The target was an OmpR/PhoB-type domain-containing protein from the Terrabacteria group.

Target sequence: MPKPFDYAELVARVQALGRRSQAPVPPLLTRGDIVLDTPRMQAFRDGRYLALSRKEFAVLEVLMRADGAIVSAEELLERAWDEHTDPFSGVVRVTMSKLCAKLGDPPVIETVAGSGYRLP

Starting binder, a nanobody numbered sequentially along its chain: EVQLLESGGGEVQPGGSLRLSCAASGFTISDDAMSWYRQAPGKQREWVSEISPDGSTIYAESVKGRFTISRDNAKNTLYLQMSSLRAEDTAVYYCAKDPAGPLSLEPTHWGQGTLVTVKP

Predicted complex (target, then binder):
Amino acid sequence: MPKPFDYAELVARVQALGRRSQAPVPPLLTRGDIVLDTPRMQAFRDGRYLALSRKEFAVLEVLMRADGAIVSAEELLERAWDEHTDPFSGVVRVTMSKLCAKLGDPPVIETVAGSGYRLP
Amino acid sequence: EVQLLESGGGEVQPGGSLRLSCAASGFTISDDAMSWYRQAPGKQREWVSEISPDGSTIYAESVKGRFTISRDNAKNTLYLQMSSLRAEDTAVYYCAKDPAGPLSLEPTHWGQGTLVTVKP
């Protein structure tokens, strides 16, 4: 899927024109060289667009909001999947594998054996 | 009607090579993300590699540097070149039509699979 049109400029203009007492933080999340635009479901690493699936984006968002804390596979399942998803399907591991491959080098998501995943 | 038919599996010695093919019909393979998955006996299915419509490729860490995904658009055929094969690569390999972007992680269509056995 090609990169959508200029979302960051639109968001910045709306925020500059209308916001005085509203939430001061734009919908962009940043950590290291990763930027997420949650309303548009767009992700970038070092300015390069990442073509993430809905679940890959959701997992990345959870890890970024955890501010470097370890997030267990169970917590990822609860926050990024609905309760009807089979916890033993391996879906978290498949999603994580694809997300890490799309994020590329150097690796940014750390697997903490026996505990879960973090984006330090 | 979308159909995917894998071939090229067989028995191989450790360190050997195989090339898997996936003949696609009912759609143009260059219009979609195409992936290989595998499932070893008694294990959950895992993602192996993906080629995007623009030709970019990504790989699971376990196969990076040993496997190469490619396609021949004129033949509407996806390939997986496997080299330096190991016992842990023994699995049924599946071709999948795997939508990219904000859609579900789950592939929309699967082949029936082709068995690769790496003799101990």

No binding measurements entered this work; every structure and every outcome was predicted.

## Variant 1: L103D

With L103D in the binder's CDR3, the interface was predicted to become stronger than in the starting design. The leucine had only grazed R54 on a target helix, whereas the aspartate formed a salt bridge with it, and this pairing of opposite charges probably supplied the gain. Elsewhere, binder Q44 traded a hydrogen bond to the backbone of target F88 for one to S89, and binder E106 settled against F88. This variant became the parent sequence.

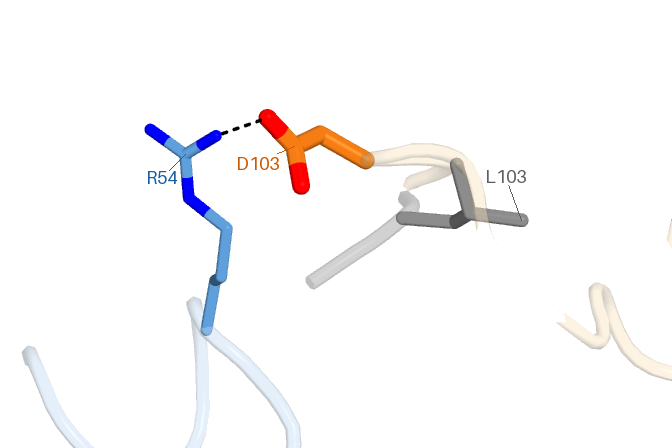
L103D beside target R54, with the old binder laid onto the new pose, the old side chain in gray, the new one in orange and the target in blue. The close-ups each come from a single predicted structure, whose polar contacts are dashed; some don't hold up in repeat predictions, and the text doesn't count them.

## Variant 2: Y59L

According to the prediction, the Y59L variant bound about as well as the parent sequence. At this CDR2 position, tyrosine and leucine alike only brushed target A101, so the ring apparently had little to contribute. The mutation was not kept.

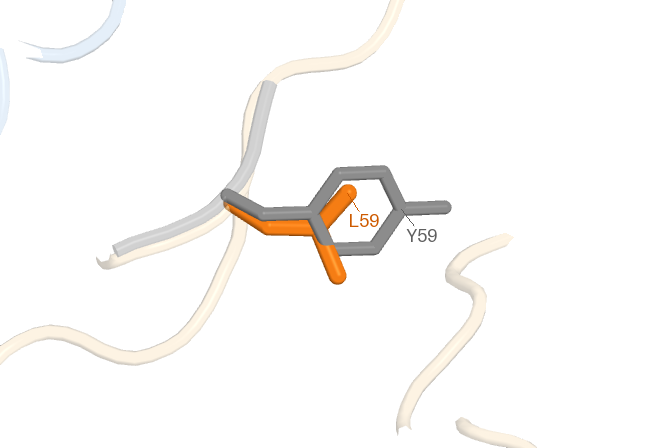
The Y59L site, with no target residue near enough to be drawn.

## Variant 3: E106V

In simulations of the complex, the E106V variant was predicted to bind about as favorably as the parent sequence. The CDR3 glutamate had rested against target loop residue F88, while valine found no lasting partner. Binder Q44 lost its hydrogen bond to target S89 but packed against R93, and binder P102 met target R54. These gains may have offset the losses. E106 stayed.

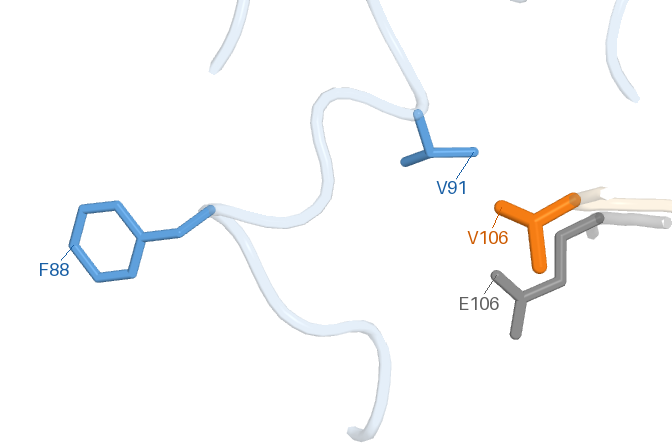
E106V with target F88 and V91.

## Variant 4: E106W

E106W, compared with the parent sequence, produced roughly equivalent predicted binding. Tryptophan exchanged the contact with target F88 for packing across S89, V91 and V94. However, hydrogen bonds from binder Y37 to target K98 and from binder Q44 to target S89 disappeared. Covering this partly hydrophobic patch brought no net benefit, and the parent sequence was unchanged.

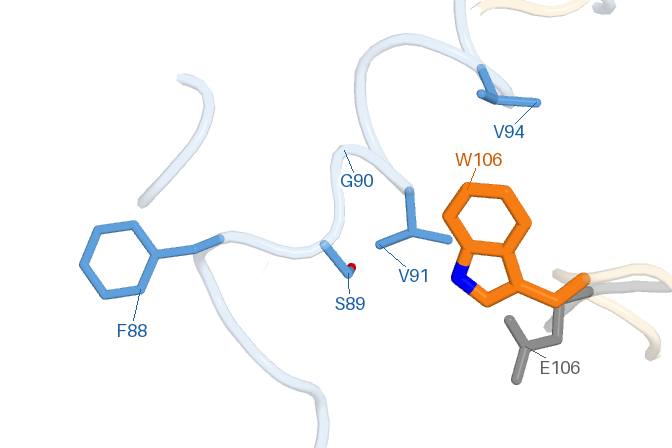
E106W with target F88, S89, G90, V91 and V94.

## Variant 5: S35H

The S35H variant was assessed against the parent sequence, and its predicted binding was judged worse. The small CDR1 serine had made only glancing contact with target K98. The variant could not be placed reliably on the target, so there were no new contacts to explain the loss, although a histidine ring may have been hard to accommodate. The mutation was dropped.

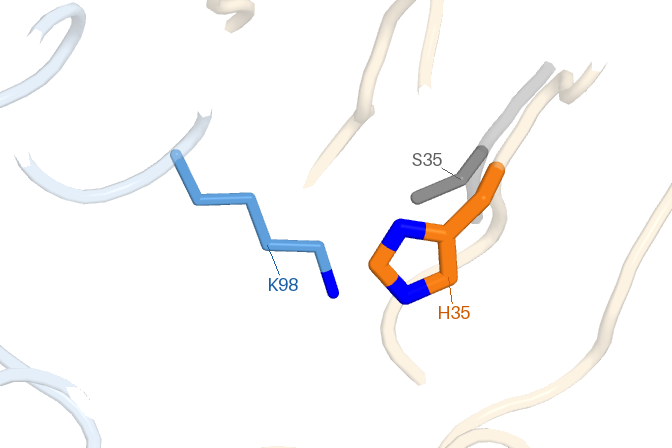
S35H with target K98.

## Variant 6: S35T

Against the parent sequence, the S35T variant lost on predicted affinity. Threonine retained the hydroxyl of the serine that had sat near target K98 and added only a methyl group, yet no dependable binding arrangement emerged. Together with S35H, this suggested little tolerance for extra bulk, whether at the interface or within the binder itself. S35 stayed.

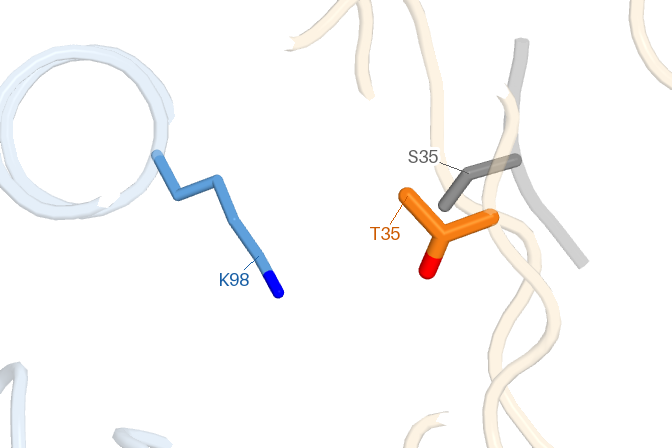
S35T with target K98.

## Variant 7: D103W

Under D103W, the modelled interface became weaker than that of the parent sequence. A large, neutral tryptophan could not reproduce the CDR3 aspartate's salt bridge to target R54. That loss was a plausible cause, although the variant's placement was too uncertain to show what the ring did. D103 was retained.

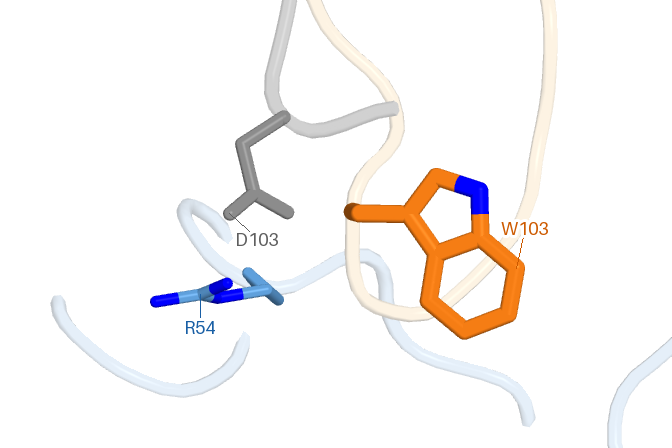
D103W with target R54, the variant laid onto the earlier design's pose.

## Variant 8: I58V

The prediction had the I58V variant binding worse than the parent sequence. In CDR2, isoleucine had leaned on target K102, while the shorter valine lay against A101. Binder E50 gained a salt bridge to target K102, but binder framework residue K64 lost its bridge to target D105. Isoleucine's extra carbon may have given a better fit against this helix, and I58 was kept.

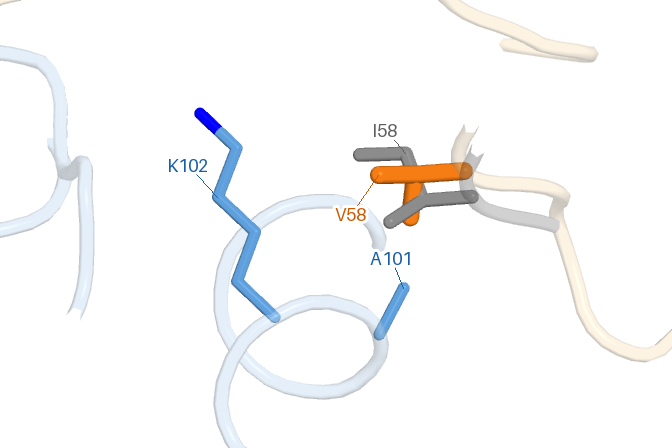
I58V with target A101 and K102.

## Variant 9: D54N

In simulations, the D54N variant was predicted to bind about as favorably as the parent sequence. Neither aspartate nor asparagine at this CDR2 position held a persistent contact with the target, which probably explained why removing the charge mattered so little. The mutation was not carried forward.

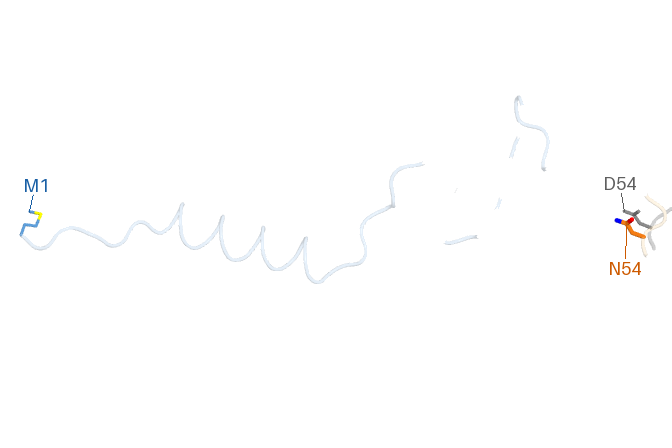
Binder D54N with target M1.

## Variant 10: L105W

L105W in CDR3 produced computed binding much like that of the parent sequence. Leucine had packed against target K55; tryptophan also reached R54 and H84, hydrogen bonding to the latter. Binder Q44 gained packing with target G90, binder E50 a salt bridge to target K102, and binder G101 a backbone hydrogen bond to target L52.

In exchange, binder K64 lost its bridge to target D105, and binder E106 left target F88. The larger ring seemed to rearrange the interface without improving it, and L105 stayed.

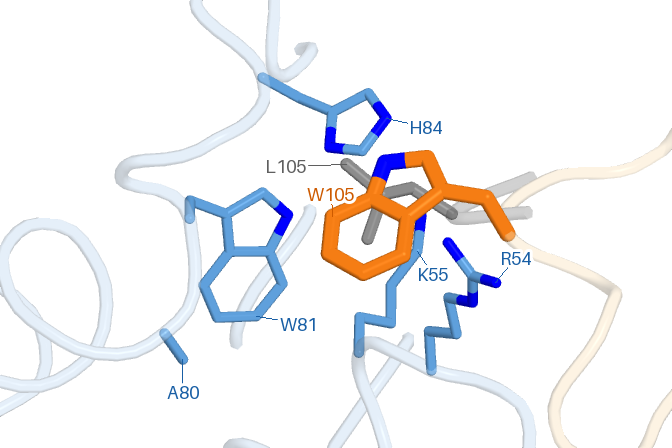
L105W with target R54, K55, A80, W81 and H84, the old binder laid onto the new pose.

## Variant 11: D98P

When the D98P variant was compared with the parent sequence, its predicted binding was judged worse. The CDR3 aspartate had formed a salt bridge with target K98, whereas proline made no stable contact and the binder shifted on the target. Binder Q44 and L105 gained packing with target R93 and T95, respectively, while binder Y37, Q44 and E106 lost their respective contacts with target K98, S89 and F88.

Proline restricts the backbone and may have distorted the base of the loop, so the missing bridge was not necessarily the cause. The mutation was discarded.

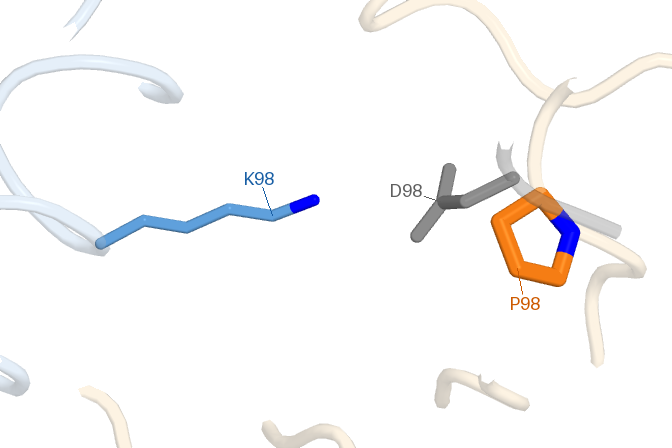
Binder D98P with target K98.

## Variant 12: L105D

The L105D variant won on predicted affinity against the parent sequence. Aspartate packed against target K55 as leucine had, without forming a salt bridge. Binder Q44 returned from target S89 to the backbone of F88, and binder E106 lost its packing there.

These contacts did not clearly explain the gain. A reasonable inference was that a negative charge suited the positive surroundings of target R54 and K55. This variant, carrying L103D and L105D, became the parent sequence.

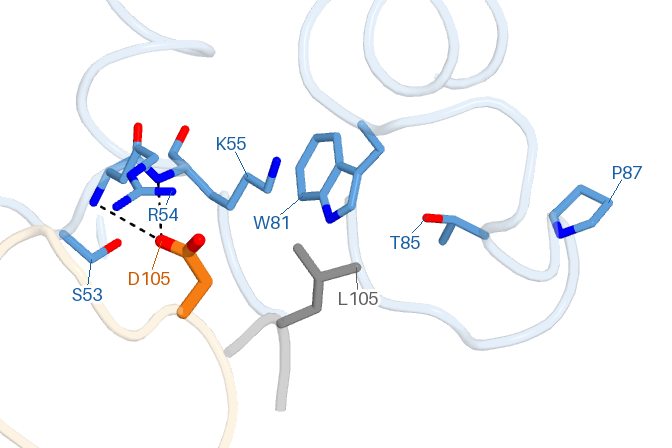
L105D with target S53, R54, K55, W81, T85 and P87.

## Variant 13: D105K

With D105K in the binder, the interface was predicted to become far weaker than in the parent sequence. Lysine lost the contact with target K55 and found no steady replacement. Binder Q44 also lost its hydrogen bond to the target F88 backbone, although binder W47 gained packing with target V94. Repulsion from target R54 and K55 was the likely problem, and the aspartate was kept.

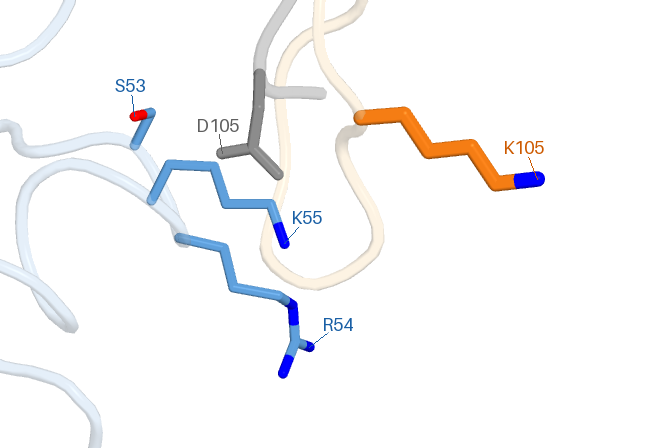
Binder D105K with target S53, R54 and K55.

## Variant 14: S35R

According to the prediction, the S35R variant bound far worse than the parent sequence. Where serine had scarcely touched target K98, arginine put another positive charge close to it. Target K98 lost both its hydrogen bond from binder Y37 and its salt bridge with binder D98. Binder I58 also came away from target A101, while binder D105 gained a hydrogen bond to target S53.

Every larger residue tried here had fared worse than serine, suggesting crowding, which arginine probably compounded with repulsion. S35 stayed.

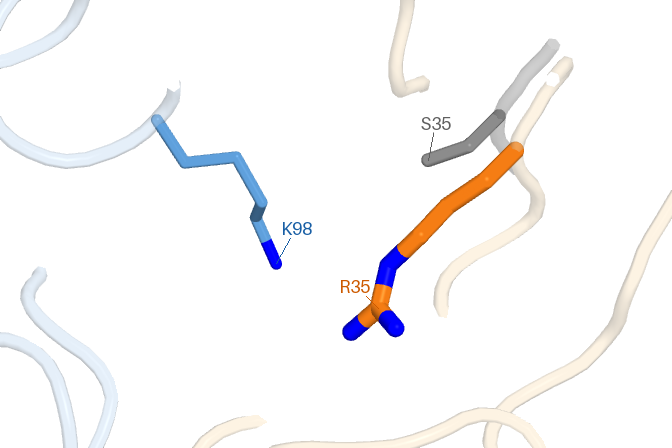
S35R with target K98.

## Variant 15: D105Y

In simulations of the complex, the binder's D105Y variant was predicted to bind less favorably than the parent sequence. Tyrosine lay against target R54 as well as K55, but hydrogen bonds from binder Y37 to target K98 and from binder Q44 to the target F88 backbone were lost. As with tryptophan, a ring's wider reach appeared less useful here than a negative charge. The aspartate remained.

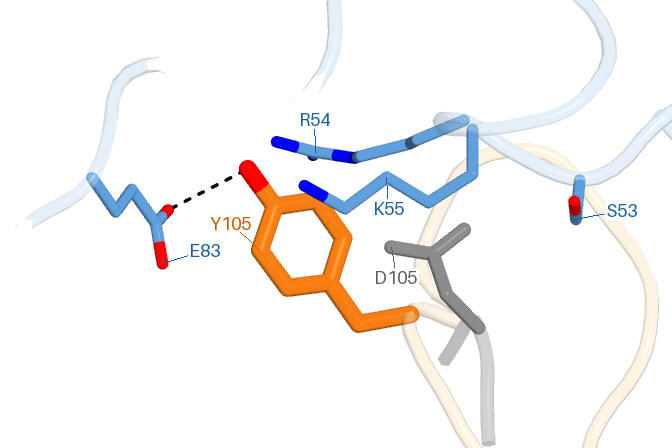
Binder D105Y with target S53, R54, K55 and E83.

## Variant 16: E50Y

E50Y in CDR2 produced looser predicted binding than the parent sequence. The glutamate's salt bridge with target K98 gave way to tyrosine packing against K102. An acid seemed to suit this lysine-bearing helix better than a neutral ring did, although the added bulk may also have mattered. E50 was kept.

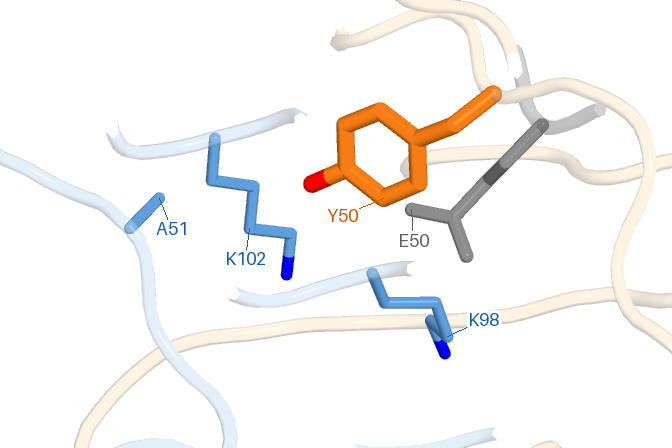
E50Y with target A51, K98 and K102.

## Variant 17: I58V

I58V was assessed against the parent sequence that now included L105D, and its predicted binding was judged worse. Valine touched target A101 and K102, just as isoleucine had. Binder E50 gained a salt bridge to target K102, and binder Y37 lost its packing with target V94. The contacts at position 58 did not explain the result, but a loss in both backgrounds suggested that isoleucine filled the space better. I58 stayed.

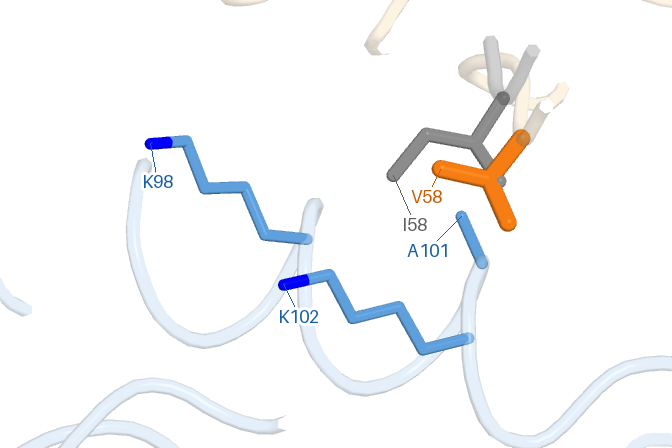
I58V with target K98, A101 and K102.

## Variant 18: D98A

Against the parent sequence, the D98A variant won on predicted affinity. Alanine gave up the salt bridge to target K98 and made no lasting contact of its own, and binder Y37 lost its hydrogen bond to that lysine too. Further along CDR3, however, the backbone of S104 hydrogen bonded to target K98, while binder P102 and D105 gained packing with target R54 and S53, respectively.

Alanine and proline had both removed the bridge, with opposite outcomes. Alanine may have let the loop settle against the target in a way that proline's constrained backbone did not. D98A was kept.

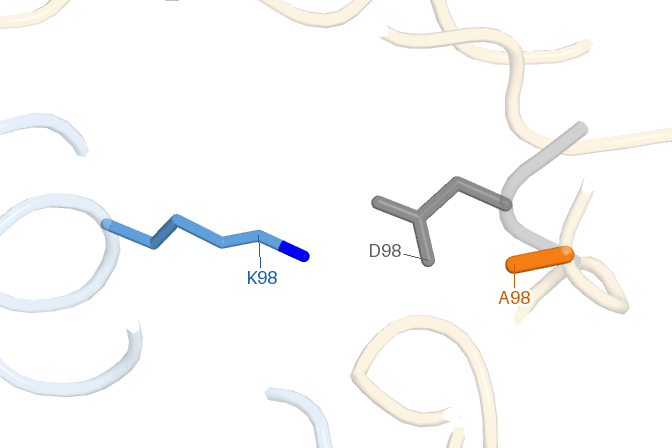
Binder D98A with target K98.

## The final design

The best design combined L103D, L105D and D98A. It was predicted to bind far better than the starting nanobody, with moderate confidence in the modelled interface.

Final sequence: EVQLLESGGGEVQPGGSLRLSCAASGFTISDDAMSWYRQAPGKQREWVSEISPDGSTIYAESVKGRFTISRDNAKNTLYLQMSSLRAEDTAVYYCAKAPAGPDSDEPTHWGQGTLVTVKP

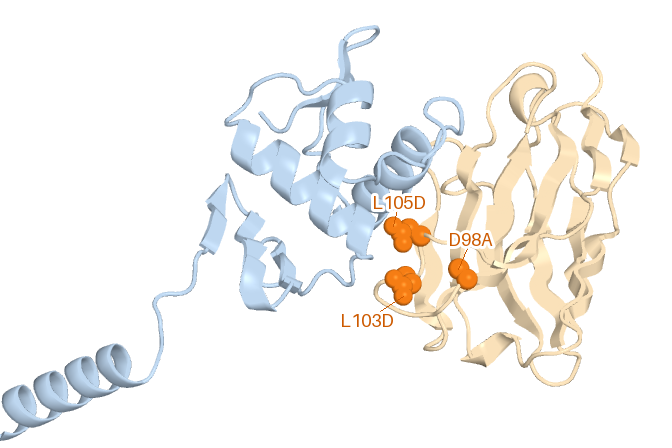
The whole final complex, with the target in pale blue, the binder in pale orange and the side chains changed by D98A, L103D and L105D as orange spheres.

## What the target wanted from a binder

The predictions favored acidic binder residues facing the target's basic helices: D103 paired with target R54, D105 lay against target K55, and E50 paired with target K98. They favored alanine at binder position 98, where giving up a salt bridge came with new contacts from P102 and the S104 backbone. They also preferred a small serine at position 35 and isoleucine over valine at 58, against target K102.

The binder's framework carried the rest of the modelled interface, although these positions were never varied. Aromatic Y37 met target V94, and W47 covered target V94, S97, K98 and A101. Polar Q44 hydrogen bonded to the target F88 backbone, and K64 paired with target D105.

The substitutions tried at binder positions 54, 59 and 106 made little difference, and broader aromatic contact alone brought no gain. The predictions disfavored aromatic replacements for the binder's acids at 50, 103 and 105, proline at 98 and added bulk at 35. Most strongly, they disfavored a positive charge at 35 or 105, next to the target's lysines.